Mutations in a nanobody designed against a Halobacteriales PRC-barrel domain protein

The starting design was a 112-residue nanobody (VHH) that lay across strands and acidic loops of its target, a PRC-barrel domain containing protein from Halobacteriales. All structures and binding effects described here came from computation, not experiment.

Target sequence: MASENTLTTSDEGKQVVTHDNEVVGQVVSVAEHSAEVNPDTDLSDTMMSKLGWSGHEETYRLEFNEIDAVVDDQVRLKSS

Starting design: EVQLVESGGGLVQAGGSLRLSCVASGIIDPKALRAWYRQPPGNERDWVATIGRKRTYYADSVKGRFTVSRDNAKNTLYLQMNSLEPEDTATYYCWDNKNKIWGQGTLVTVSS

The predicted pose of the binder on its target:
């Protein structure tokens, strides 16, 4: 198994950013293979569609395999 | 210019309470003012609390002791801190998610 980007509870509170550095939300809980992301309050419909975030949910699930990097205070998403 | 100004910090004995305020000035979206962080002396900034759309979220270390709230009419974010412990000693910051700015911080010192 190759090393992969994972989150632990110590990563709760980190900003979630797109590949091109747009802040889209914040990690608010972490589970075994995924995290819940509380979306920013004014994301465009285009950005929400790109993220697959529909239905006006309180949080959206982020699978760890969608993570490109975890640095300092940010969780960066893969481009696709 | 948009500014965030935290206040309410000070010296308090363990077990005590403080209420922090973060007042936003300038043209700001009050709904974007929704998170508190803290930076203990000599350490990185840690998340404390966030107001989500339907509920509030807290770091495990403060659950049951801290309460975040917001008064949109006053552009003010609050943090009620109860049962304070020495480990809560830090500079507390609010965060404006839309403008991507931090406040100046307010120092909370909890003595044993």
């Amino acid at each position: 198994m190759a090393s992969e980007n994972t989150l632990t509870t110590s990563d709760e509170g980190k900003q979630v950013v797109t590949h091109d550095n747009e802040v889209v939300g914040q990690v608010v809980s972490v589970a075994e293979h995924s995290a819940e992301v509380n979306p920013d309050t004014d994301l465009s419909d285009t950005m929400m569609s790109k993220l697959g975030w529909s239905g006006h949910e309180e949080t959206y699930r982020l699978e760890f395999n969608e993570i490109d990097a975890v640095v300092d205070d940010q969780v960066r998403l893969k481009s696709s | 210019e948009v500014q965030l100004v935290e206040s309410g910090g000070g010296l308090v004995q363990a077990g005590g309470s403080l209420r922090l305020s973060c007042v936003a000035s300038g043209i700001i979206d009050p709904k974007a003012l929704r998170a508190w962080y803290r930076q203990p002396p000599g350490n990185e900034r840690d998340w404390v609390a966030t107001i989500g759309r339907k509920r509030t979220y807290y770091a495990d270390s403060v659950k049951g002791r801290f309460t975040v709230s917001r008064d949109n009419a006053k552009n003010t974010l609050y943090l009620q801190m109860n049962s304070l412990e020495p480990e809560d000693t830090a500079t507390y910051y609010c965060w404006d998610n839309k403008n991507k700015i931090w406040g100046q911080g307010t120092l909370v010192t909890v003595s044993s």

Numbering is sequential along each chain rather than by an antibody scheme, and residues belong to the nanobody unless labelled as the target's. In CDR1, R34 bonded to target N38, P39 and D40, while D29 lay near the like charge of target D42. Framework Y37 hydrogen-bonded to target G13, Q15 and Q26, and W47 covered target E12 and G13. In CDR2, T50 bonded to target Q26, and R53, K54, R55 and Y57 surrounded target E58. In CDR3, N97 bonded to target D40 and K100 rested against target V23. Each round mutated the best design so far, called the parent sequence, and was compared with it. Lower-ranking variants were discarded.

Round 1 combined R55->K and Y57->R in CDR2, and predicted affinity was far lower. R55 had lain against target E58, and Y57 had hydrogen-bonded to it while covering target V28. The variant could not be placed reliably, suggesting that positive charge alone did not replace this fit.

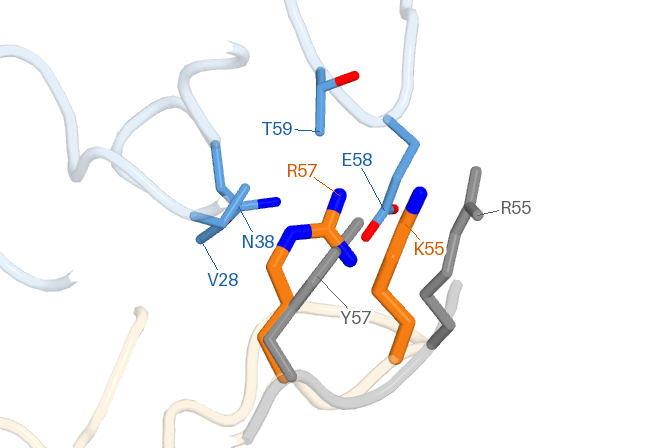
Y57->R and R55->K near target V28, N38, E58 and T59, with the variant overlaid on the earlier pose (old side chains gray, new ones orange, target residues blue). Only one of the repeated predictions is pictured each time, with dashes for its possible hydrogen bonds; the description keeps to bonds found in a majority of the models.

In round 2, R55->W with Y57->H ranked far lower. Again no dependable binding mode emerged. Histidine kept a polar ring at position 57, but tryptophan removed a flexible cation beside target E58. Both variants so far had lost R55, though neither isolated its role.

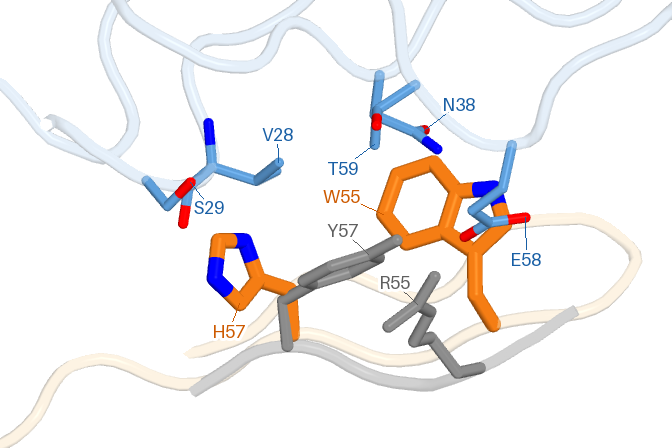
Y57->H and R55->W near target V28, N38 and E58, with the variant overlaid on the earlier pose.

Round 3 paired Y57->H with K100->S and was predicted to improve binding. H57 kept the tyrosine's contacts with target V28 and E58, whereas S100 let go of target V23. W47 now reached target V28, and K31 met target T41. The smaller ring may have allowed closer seating, although either mutation could have contributed. This variant became the parent sequence.

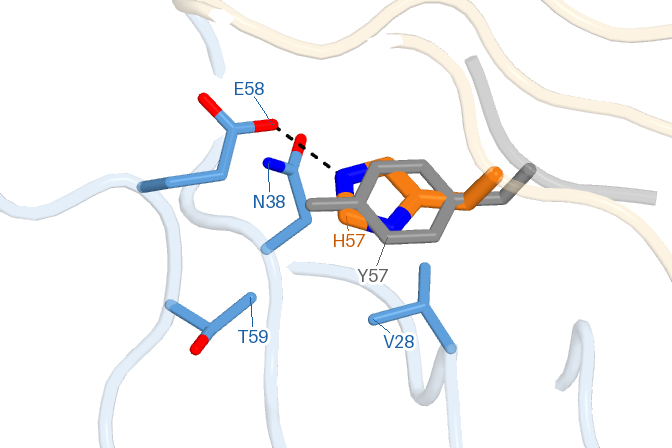
Y57->H beside target V28, N38, E58 and T59.

Round 4 introduced D29->Q, G52->N, R53->F and N97->L, and predicted binding was greatly reduced. The complex was too uncertain to interpret. Any relief from removing a negative charge near target D42 was apparently outweighed: G52 gained a side chain close to target N38 and E58, position 53 lost its charge, and leucine could not reproduce the N97 hydrogen bond to target D40.

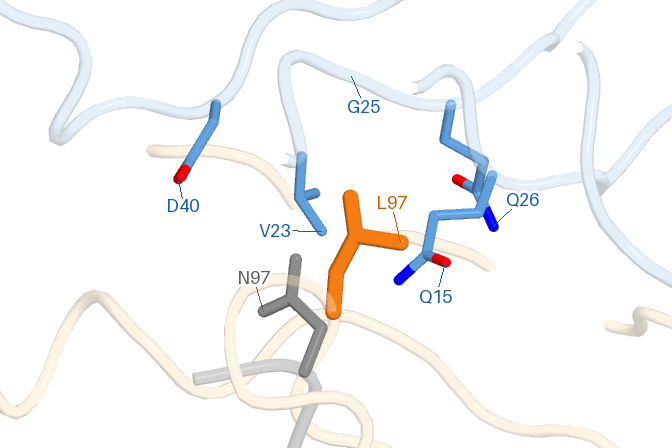
N97->L near target Q15, V23, Q26 and D40.

With A32->S and H57->Y in round 5, predicted affinity was lower. Position 32 in CDR1 made no lasting contact in either form. Tyrosine engaged the same target residues as histidine, but W47 lost target V28, hinting that the ring at 57 influenced its framework neighbour.

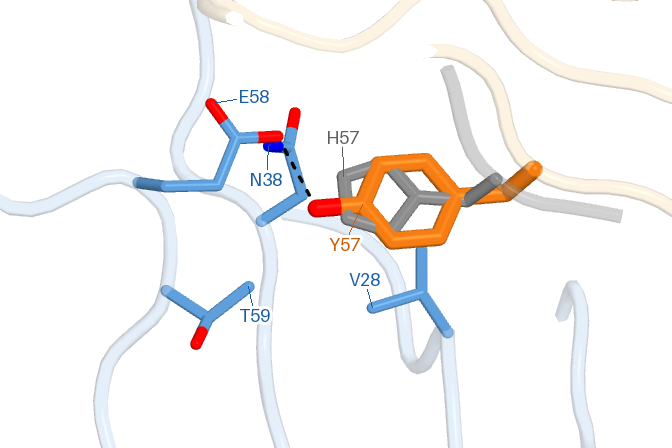
H57->Y beside target V28, N38, E58 and T59.

The round 6 variant, carrying R34->F, T50->I, I51->Y and R53->Y, ranked far lower. It had no trustworthy placement. The new side chains at 34 and 50 could not form the earlier hydrogen bonds to target N38 and Q26, and trading two arginines for rings probably suited this acidic surface poorly.

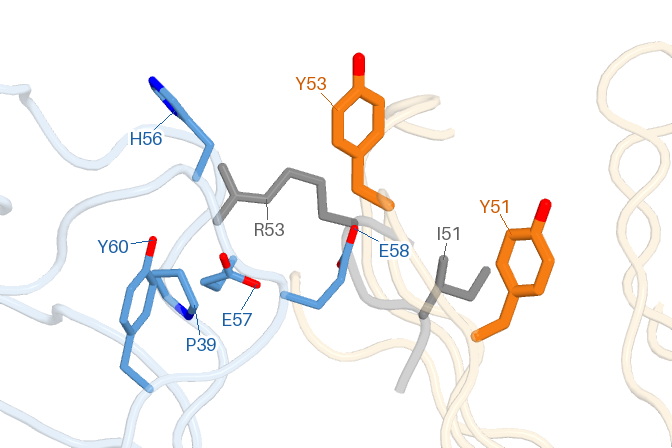
R53->Y and I51->Y near target P39, H56, E57 and E58.

Round 7 tested L33->I and K98->H, and predicted affinity was higher. In CDR3, the K98 salt bridge to target D40 gave way to a histidine hydrogen bond to target D42. Position 33 stayed out of steady contact, and K31 loosened from target T41. These contacts did not clearly explain the gain. Both mutations entered the parent sequence.

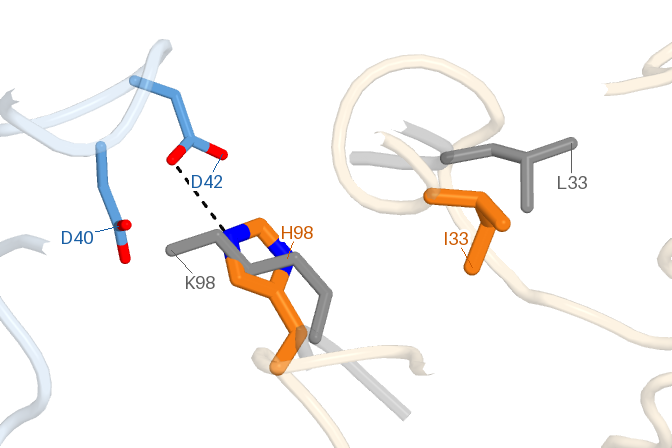
K98->H and L33->I with target D40 and D42.

In round 8, K31->D, K54->G, H57->Y and N97->S were predicted to impair binding severely. No reliable pose remained. Aspartate brought negative charge toward the acidic target loop around T41, glycine removed the lysine side chain that lay along target E58, and serine shortened the hydrogen-bonding partner of target D40. Any of these might have contributed.

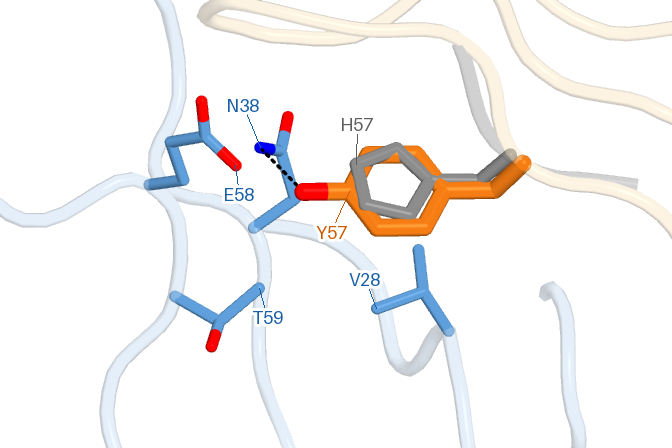
H57->Y near target V28, N38, E58 and T59.

Round 9 made R34->Y, R53->I, K54->H and R55->Y, and the variant ranked far lower. Its position on the target was unresolved. Four basic side chains disappeared together, including the partner of target N38 and the cluster around target E58, which plausibly weakened the charge match.

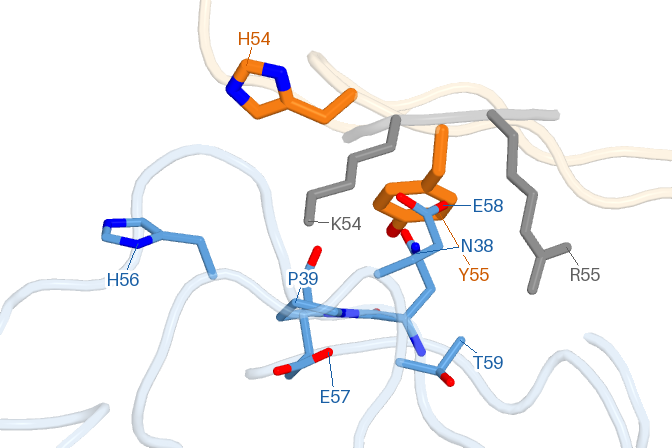
K54->H and R55->Y near target H56, E57 and E58, with the variant overlaid on the earlier pose.

After R53->S and N97->L in round 10, predicted binding was sharply reduced. R53 had rested against target P39, with its backbone bonded to target E58, and N97 had bonded to target D40. Serine could in principle keep a backbone bond, so the lack of a credible pose pointed to one or both lost side chains.

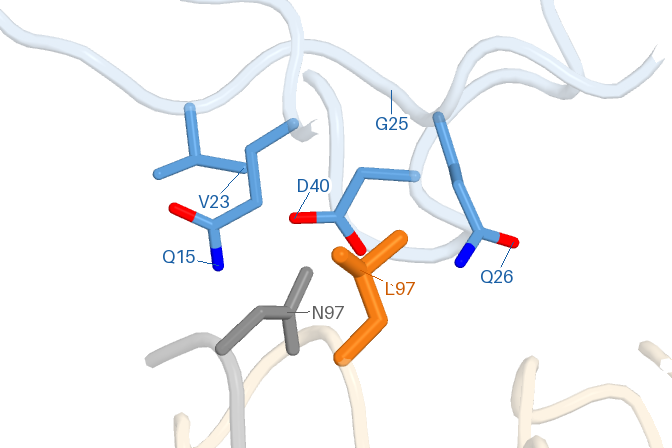
N97->L beside target Q15, V23, Q26 and D40.

Round 11 combined K31->L, R53->M, H57->Y and N97->Y, giving much lower predicted affinity. L31 only grazed target T41, as lysine had. M53 moved to target T41 and lost the backbone bond to target E58, Y97 exchanged the bond to target D40 for contact with target V23, and W47 left target V28. Nonpolar contact seemed a poor substitute for the polar bonds.

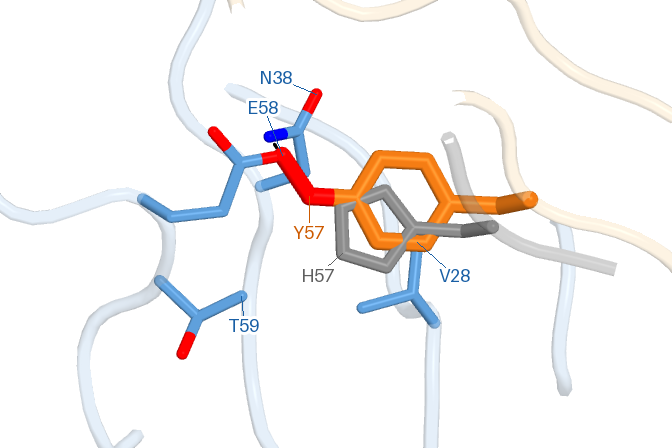
H57->Y with target V28, N38, E58 and T59.

Round 12 restored two starting residues, H57->Y and H98->K, and ranked far lower. K98 formed a salt bridge with target D42 in place of the histidine's hydrogen bond, and N97 gained contact with target V23, but W47 again lost target V28. The contacts did not account for so large a drop, and a salt bridge was evidently no guarantee of improvement.

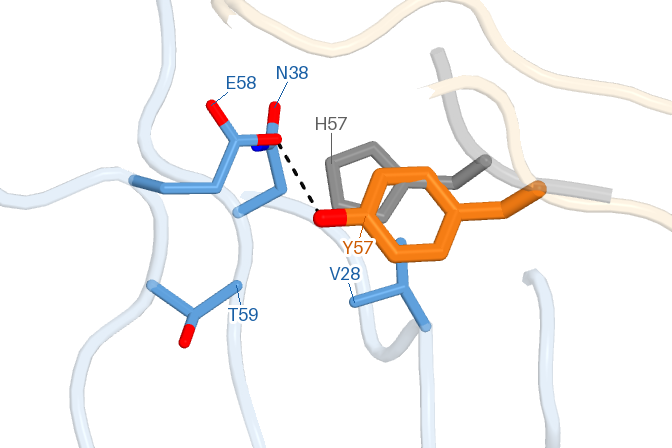
H57->Y next to target V28, N38, E58 and T59.

In round 13, K54->S with H57->Y was predicted to impair binding greatly. S54 hydrogen-bonded to target E58 but no longer lay along it or reached the backbone of target H56. Y57 added contact with target N38, while W47 lost target V28. The length and charge of lysine may have mattered more than the serine's new bond.

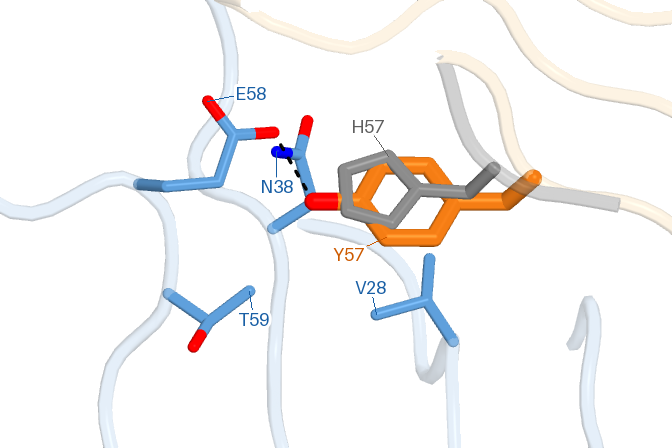
H57->Y among target V28, N38, E58 and T59.

Round 14 introduced D29->L, K31->R, A32->P and I51->V, and predicted binding was improved. L29 removed the like charge near target D42. Where K31 had only brushed target T41, R31 hydrogen-bonded to it and formed a salt bridge with target D40. P32 and V51 made no steady contact, though proline may have stiffened CDR1. R53 shifted from target P39 to H56, W47 gained target Q26, and Y37 lost its bond to target G13. A better charge match was a plausible cause, but no mutation was isolated. All four joined the parent sequence.

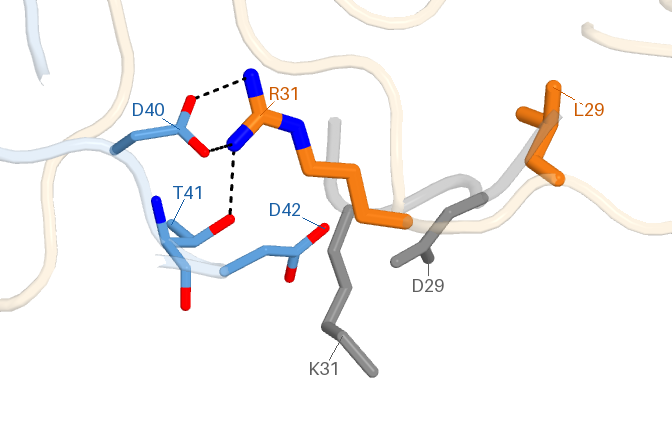
K31->R and D29->L with target D40, T41 and D42.

With R31->D and K54->G in round 15, predicted affinity was far lower. D31 lost the bonds to target D40 and T41, and G54 scarcely reached target E58. The nanobody shifted, bringing I33 against target G25 and Q26 while Y37 and W47 left target Q26. The two cations had probably helped anchor it to separate acidic loops.

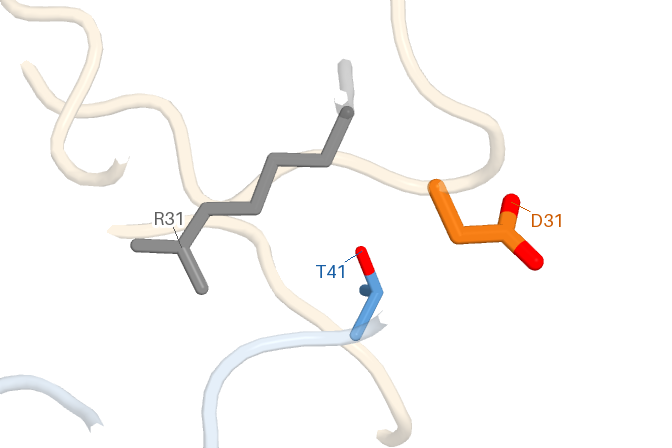
R31->D near target T41, with the old binder overlaid on the new pose.

The round 16 pair, R31->N and R53->F, ranked far lower. The shorter, neutral N31 lost the salt bridge and only skimmed target T41. F53 kept its backbone bond to target E58 and lay against target P39 and T41, but a phenyl ring could not replace the arginine's hydrogen bonds to the backbone of target H56 and E57.

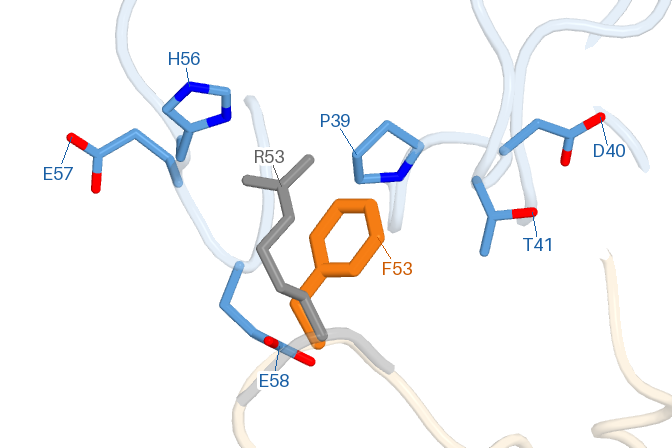
R53->F among target P39, T41, H56, E57 and E58.

Round 17 tested P30->I, R34->T, R53->Y and K54->N, and predicted binding was greatly reduced. Position 30 remained out of steady contact, T34 lost target N38 and T41, and Y53 and N54 retained only backbone bonds to target E58. The unmutated R31 also lost target D40 and T41, suggesting that it depended on its neighbours.

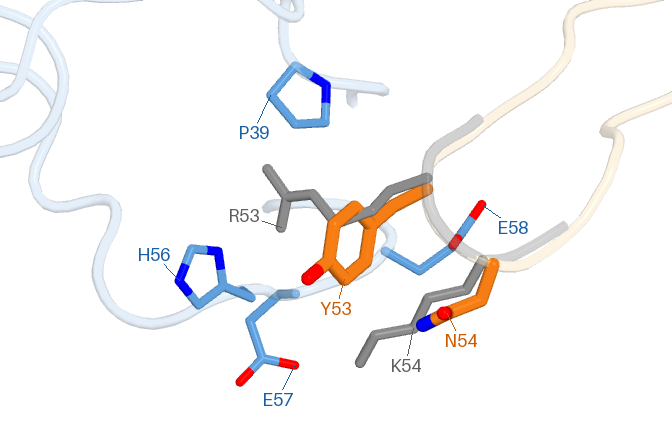
R53->Y and K54->N near target P39, H56, E57 and E58.

In round 18, P30->K and G52->Q gave much lower predicted affinity. The variant found no well-defined pose, although neither original residue had made much contact. As in round 4, a side chain at 52 may have crowded target N38 and E58 or distorted CDR2, and losing proline may have loosened CDR1.

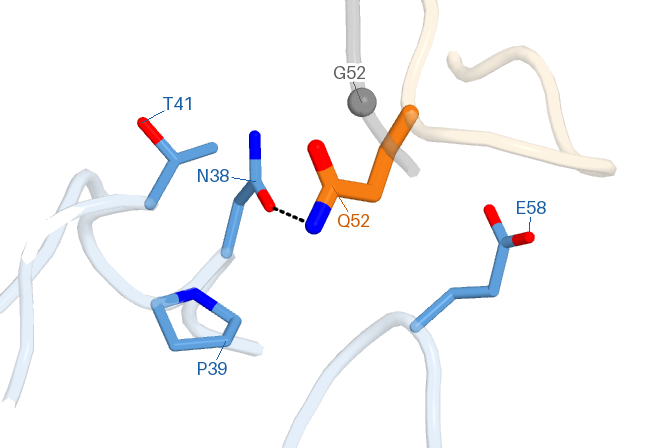
G52->Q near target N38, P39, T41 and E58.

Round 19 combined R34->Y, K54->Y, R55->Y and N97->R, and ranked far lower. R97 bonded to target Q26, N38, P39 and D40, and both CDR2 tyrosines lay against target E58. However, Y34 lost steady contact, and R31 lost its bonds, as it had when R34 was replaced in round 17. The well-connected new arginine apparently could not offset these losses and the reduced charge of CDR2.

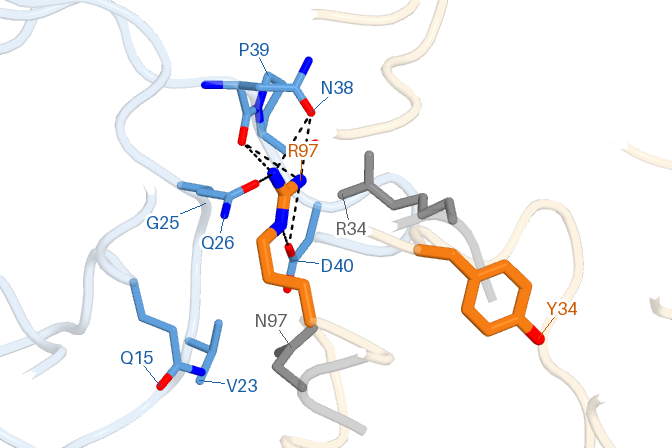
N97->R and R34->Y near target Q26, N38, P39 and D40.

The best design overall was the round 14 variant, carrying D29->L, K31->R, A32->P, L33->I, I51->V, Y57->H, K98->H and K100->S. It ranked far higher than the starting design, and its predicted interface was of moderate confidence.

Final design: EVQLVESGGGLVQAGGSLRLSCVASGIILPRPIRAWYRQPPGNERDWVATVGRKRTHYADSVKGRFTVSRDNAKNTLYLQMNSLEPEDTATYYCWDNHNSIWGQGTLVTVSS

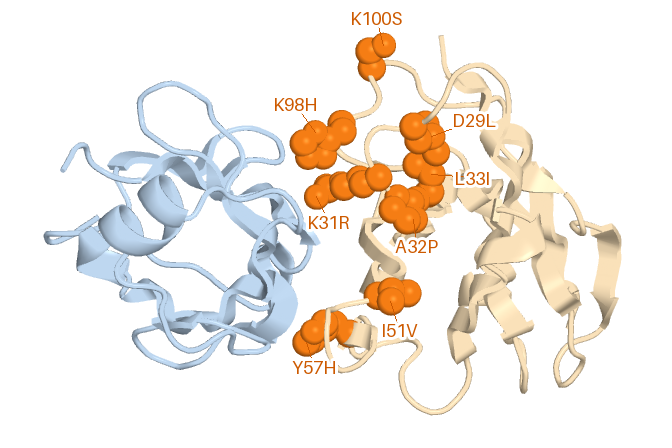
The whole final complex, with the target pale blue, the binder pale orange and side chains that differ from the start shown as orange spheres.

Although mutations were always tested in groups, the predictions favored long basic side chains facing both acidic target loops. R31 and R34, supported by H98, engaged the target stretch from N38 to D42, while R53, K54 and R55 engaged target H56 to E58. Histidine was favored over tyrosine at 57, beside target V28 and E58, where it coincided with W47 reaching target V28. Aromatic Y37 and W47, neither of which was mutated, joined the small polar T50 around target Q26. The predictions also favored keeping G52 and N97, with a neutral residue at 29. They disfavored acidic residues near target D40 and D42, added bulk at 52, and aromatic, nonpolar or short replacements for the basic anchors, even when the variant made new contacts.